Edits to a nanobody against the Lactococcus negative regulator of proteolysis

Target, the negative regulator of proteolysis from Lactococcus: MIKVYYRNSCNSSKQALAWFEKYNIDVEKLKINKITKTELIKTLSLSDKGLKEIVKRSNKANSKAMKQITSLKEMSFNDGITTLLEHPSLLQTPIILEGDKFLVGYNADEIRQFLPPEYRRKALR

Starting nanobody, numbered sequentially rather than by an antibody scheme: QVQLVESGGGLVQAEGSLRLSCLVSGDVKSLDNIGWYRQAPGKQREFVARIIIDTFILYADSVRGRFTISKDNSKKTLYLQMGSLQPEDTAVYYCRLINWGSYWGQGTQVTVSS

All structures and binding effects described here were predicted by computation, and none was measured.

Mutant 1. R50Y/W100D replaced the binder's R50 (CDR2), which hydrogen-bonded to the target backbone at L44, S45 and S47, and W100 (CDR3), which lay among target L51, K52, V55, I69, L72 and K73. Predicted affinity fell sharply. No reliable pose emerged, plausibly because a carboxylate suited that greasy pocket poorly, though either edit could have been responsible.

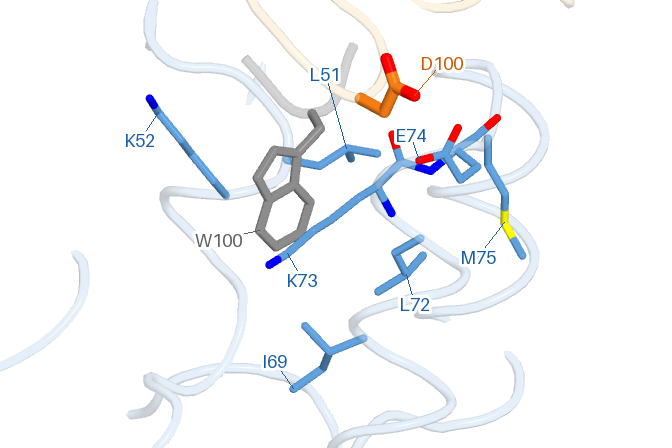
W100D laid onto the earlier design's pose near target L51, I69 and L72, with the old side chain gray, the new one orange and target residues blue. In every panel, a dashed line is a polar contact in that particular model; the description keeps to bonds found in a majority of the models.

Mutant 2. L58I/I98V altered L58 (CDR2), which grazed target S45, and I98 (CDR3), which rested against target D48. The pair seemed unfavorable to modelled binding. I58 made no lasting contact and V98 only brushed the target, suggesting that these shapes fitted less closely.

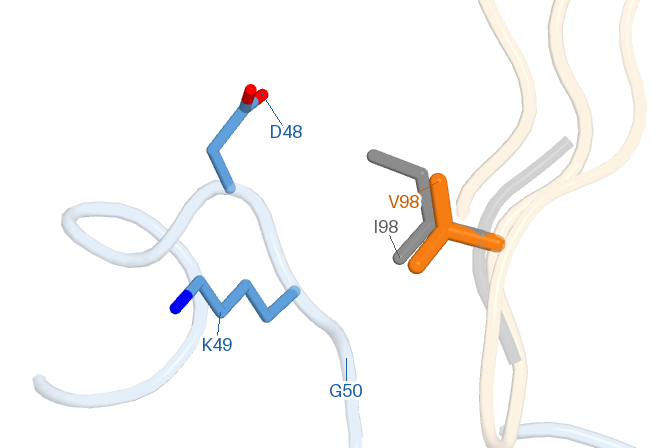
I98V beside target D48, K49 and G50.

Mutant 3. S30F/R50V changed S30 (CDR1), which skimmed target S76, and the backbone-binding R50. Carrying both, the binder was expected to attach far less firmly. Neither new residue held a contact, the pose shifted, and binder I52 and F56 lost their packing. Valine's inability to donate side-chain hydrogen bonds probably contributed.

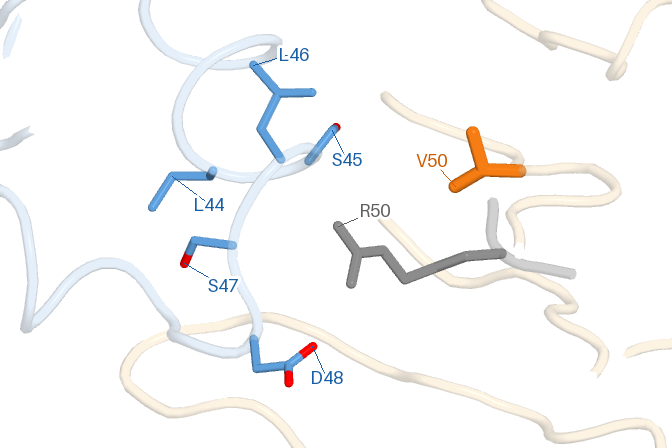
R50V beside target L44, S45 and S47.

Mutant 4. I52V/N99Q shortened I52 (CDR2), which touched target S45 and F77, and lengthened N99 (CDR3), whose backbone bonded to that of target L51. This sequence bound more tightly in the model and became the best design so far. Q99 kept the bond and reached F77, perhaps outweighing V52's withdrawal from that ring and R50's lost bonds to target L44 and S47.

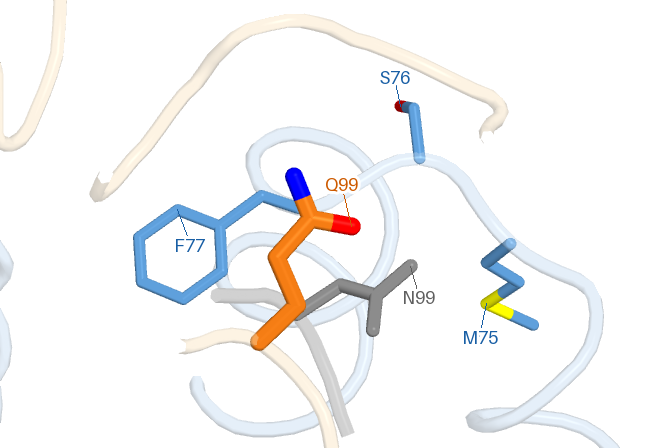
N99Q beside target M75, S76 and F77.

Mutant 5. R50K/S102D changed R50, by then bonded to and resting on target S45, and S102 (CDR3), which grazed target D48. With these applied, predicted binding was enhanced, and both were kept. K50 retained the backbone bond and D102 remained peripheral. Lysine apparently sufficed as a donor, but the contacts did not explain the gain.

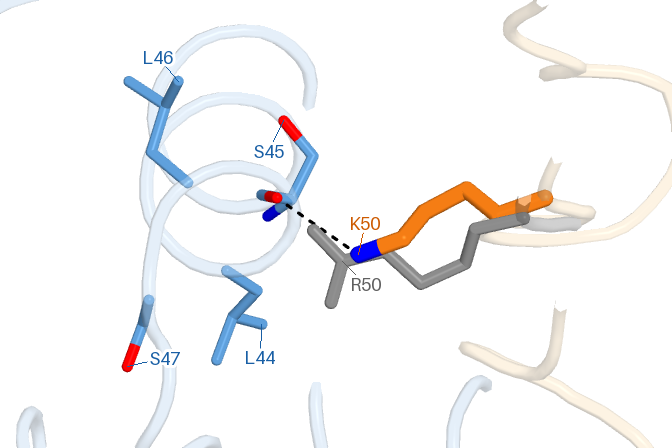
R50K beside target L44, S45 and S47.

Mutant 6. I53L/F56Y altered CDR2, where I53 touched target I41 and N78, and F56 also met I41. The pair was predicted to weaken binding greatly. L53 added target F77, but Y56 moved from I41 to target S45, and binder K29 and S30 lost contacts with target E74, M75 and F77. That loosening of CDR1 may have been the cost.

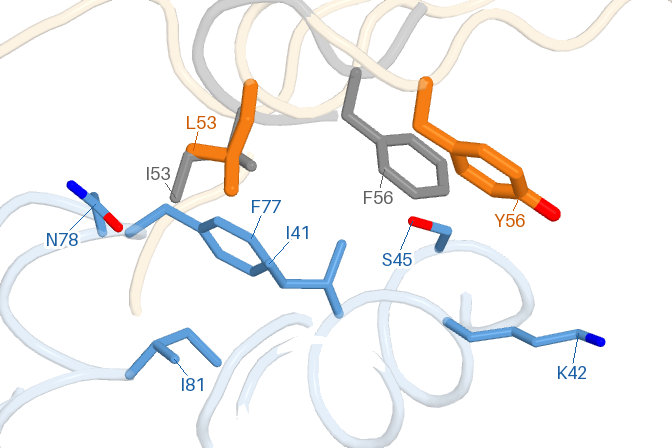
I53L/F56Y beside target I41, S45, F77 and N78.

Mutant 7. D32Y/R96Q replaced D32 (CDR1), which lay against target F77, and R96 (CDR3), which formed a salt bridge with target D48. Computed affinity dropped steeply. Y32 added target N78, while Q96 bonded to the D48 backbone. Losing the charge pair was a likely cause, although the edits were not separated.

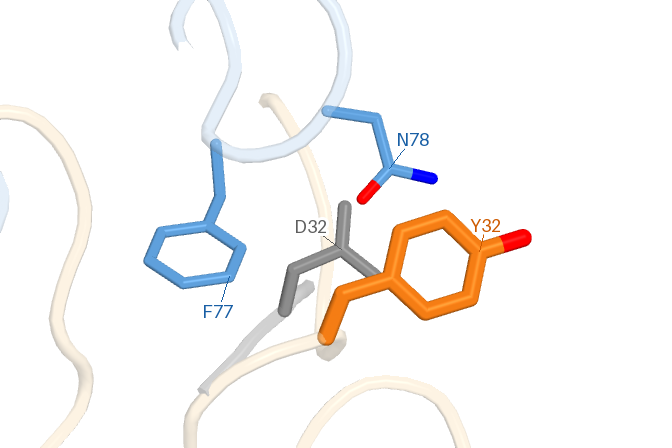
D32Y beside target F77 and N78.

Mutant 8. I53L/T55D/F56Y repeated the edits of mutant 6 beside target I41 and also changed T55 (CDR2), which had no stable target contact. The combination appeared favorable to predicted binding and became the best design so far. L53 again reached target F77, while Y56 stayed on I41 and CDR1 largely held. T55D alone distinguished the two mutants, yet D55 made no lasting contact, so it may have acted through loop shape or overall charge.

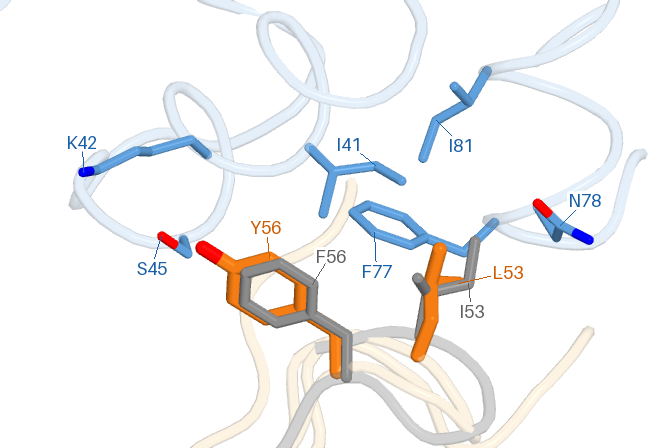
I53L/F56Y beside target I41, S45, F77 and N78.

Mutant 9. K29R/L58F changed K29 (CDR1), which touched target M75 and formed a salt bridge with target E74, and L58, still skimming target S45. The binder was expected to hold less firmly. R29 exchanged the salt bridge for a backbone bond, and binder S30 lost its contacts. These losses apparently outweighed F58's new packing against target I41, K42 and S45.

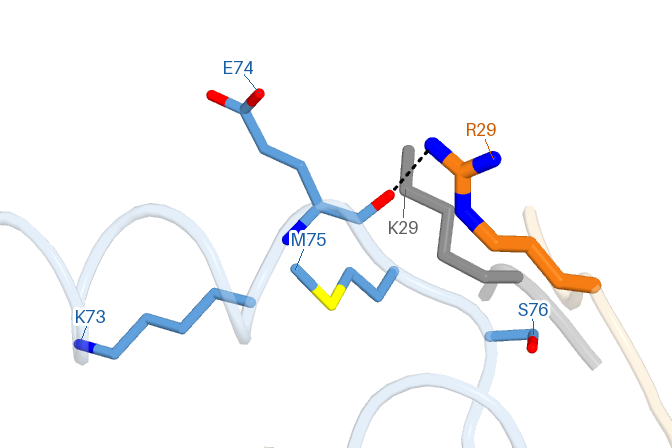
K29R beside target E74, M75 and S76.

Mutant 10. V52R/W100E put charges in place of V52, which touched target I41 and S45, and the pocket-filling W100. The sequence bound far more loosely in the model. It had no dependable pose, consistent with the cost of stripping water from charged groups against largely nonpolar surfaces.

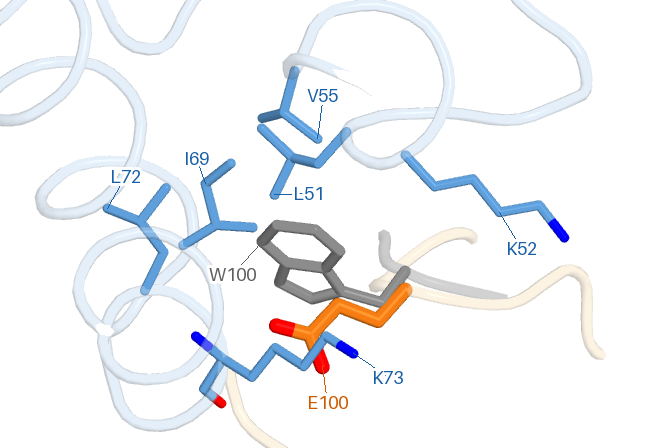
W100E laid onto the earlier design's pose near target L51, V55, I69 and L72.

Mutant 11. N33Q/K50S changed N33 (CDR1), which leaned on target F77, and K50, the donor to the target S45 backbone. With both applied, predicted binding was greatly reduced. The binder could not be placed reliably. Serine may have been too short to reach S45, or glutamine too long beside F77.

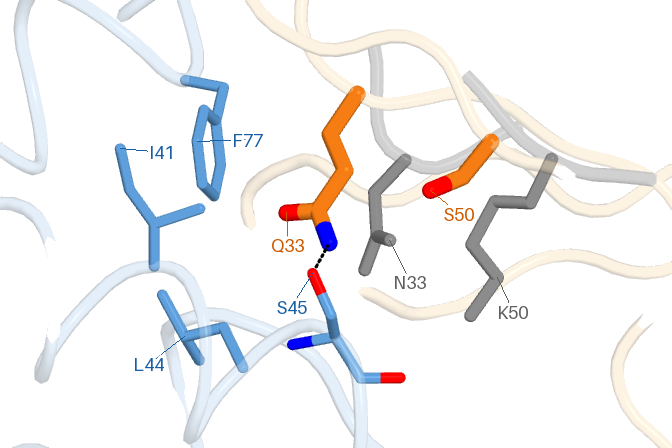
N33Q/K50S beside target L44, S45 and F77.

Mutant 12. Y56F/Q99N restored starting residues at Y56, which touched target I41, and Q99, which touched target F77 and bonded to the L51 backbone. The pair was predicted to weaken binding substantially. F56 kept I41, and N99 kept the bond but lost F77, suggesting that glutamine's extra methylene mattered. The missing tyrosine hydroxyl could also have contributed.

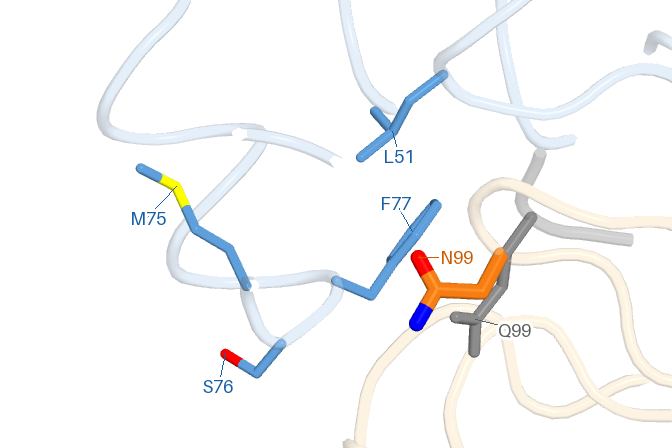
Q99N beside target L51 and F77.

Mutant 13. D32Q/L58E/I98V altered D32 on target F77, L58 near target S45, and I98 on target D48 and K49. Predicted affinity declined. Q32 and E58 gained hydrogen bonds to target N78 and S45, respectively, but V98 lost D48 and binder W100 lost target I69. The polar gains, made in competition with water, perhaps failed to repay the lost packing.

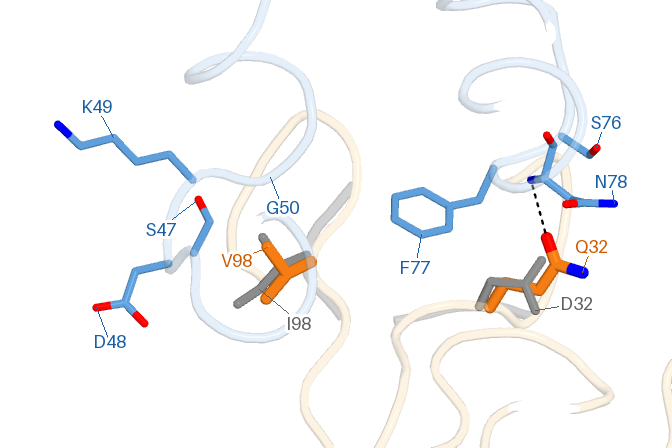
I98V and D32Q beside target D48, K49, F77 and N78.

Mutant 14. I98T/W100M changed I98, lying along target D48 and K49, and W100 in its pocket. The pair seemed unfavorable to computed binding. T98 kept only K49, and M100 reached only target L51, L72 and K73. Methionine probably suited the pocket's chemistry without filling it as the indole had.

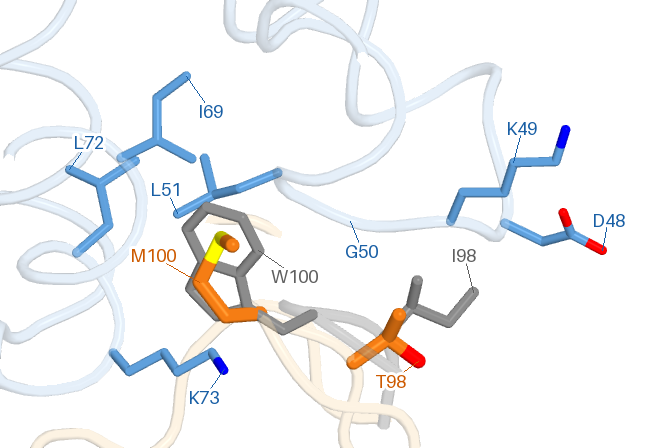
I98T/W100M beside target D48, K49, L51 and L72.

Mutant 15. S30D/Q99N changed S30, which touched target S76 and bonded to the F77 backbone, and Q99, which linked target L51 and F77. The binder was expected to attach much less firmly. D30 lost contact, N99 only brushed the target, and binder K29 left target E74. Repulsion between the new aspartate and nearby target acids may have compounded the shortening at position 99.

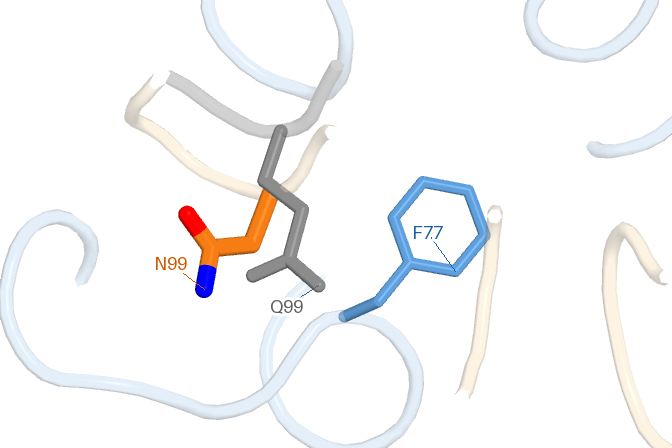
Q99N beside target F77.

Mutant 16. V52T/Y56F altered V52, on target I41 and S45, and Y56, also on I41. The sequence was modelled as binding far more loosely. T52 merely grazed S45, F56 made no lasting contact, and binder K29 lost its salt bridge. Replacing a methyl with a hydroxyl at position 52 may have unsettled the nonpolar cluster around I41.

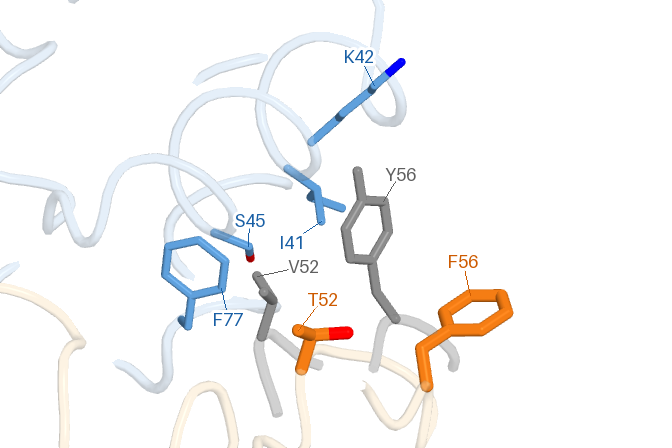
V52T/Y56F beside target I41, S45 and F77.

Mutant 17. L53Q/Y56F replaced L53, which spanned target I41, F77 and N78, and Y56 beside I41. With these applied, predicted binding was much reduced. F56 retained I41, but Q53 made only glancing contacts and binder K29 again left target E74. A polar amide probably fitted poorly between I41 and F77, although Y56F could have shared the cost.

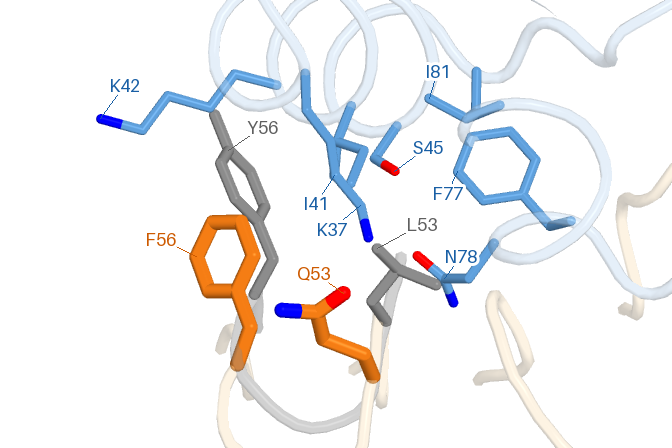
L53Q/Y56F beside target K37, I41, F77 and N78.

The best design overall was mutant 8, which carried R50K/I52V/I53L/T55D/F56Y/N99Q/S102D. Its interface was modelled with confidence, and it was predicted to bind far better than the starting nanobody.

Final sequence: QVQLVESGGGLVQAEGSLRLSCLVSGDVKSLDNIGWYRQAPGKQREFVAKIVLDDYILYADSVRGRFTISKDNSKKTLYLQMGSLQPEDTAVYYCRLIQWGDYWGQGTQVTVSS

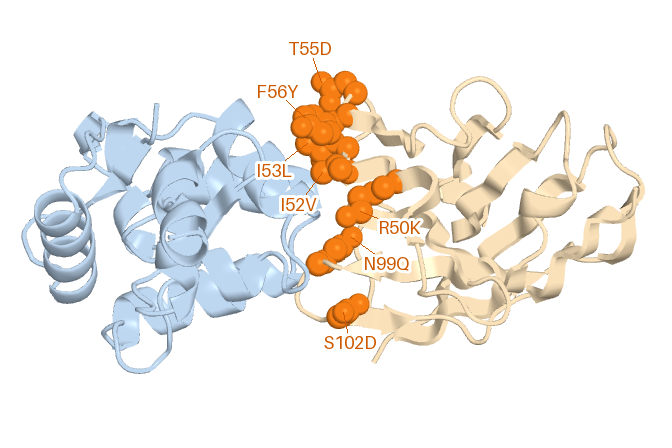
The final complex, with the target pale blue, the binder pale orange and side chains that differ from the start as orange spheres.

The predictions favored a binder that covered the target's nonpolar patches. A large aromatic, W100, filled the pocket around target L51 and L72. V52, L53 and Y56 covered target I41, while D32, N33, L53 and the long amide Q99 surrounded target F77. I98 lay along target D48 and K49.

Around these patches, the favored binder paired K29 with target E74 and R96 with target D48, and offered the target backbone a small donor at S30 and a long cationic one at K50. L53 and Y56 were favored as a pair only alongside D55, which itself made no stable contact.

The predictions disfavored mutants with a charge or a smaller side chain at binder position 100, polar residues at 52 or 53, shorter ones at 98 or 99, or no positive charge at 50 or 96. Because the edits came in groups, these preferences remained inferences, and only T55D was isolated by a direct comparison.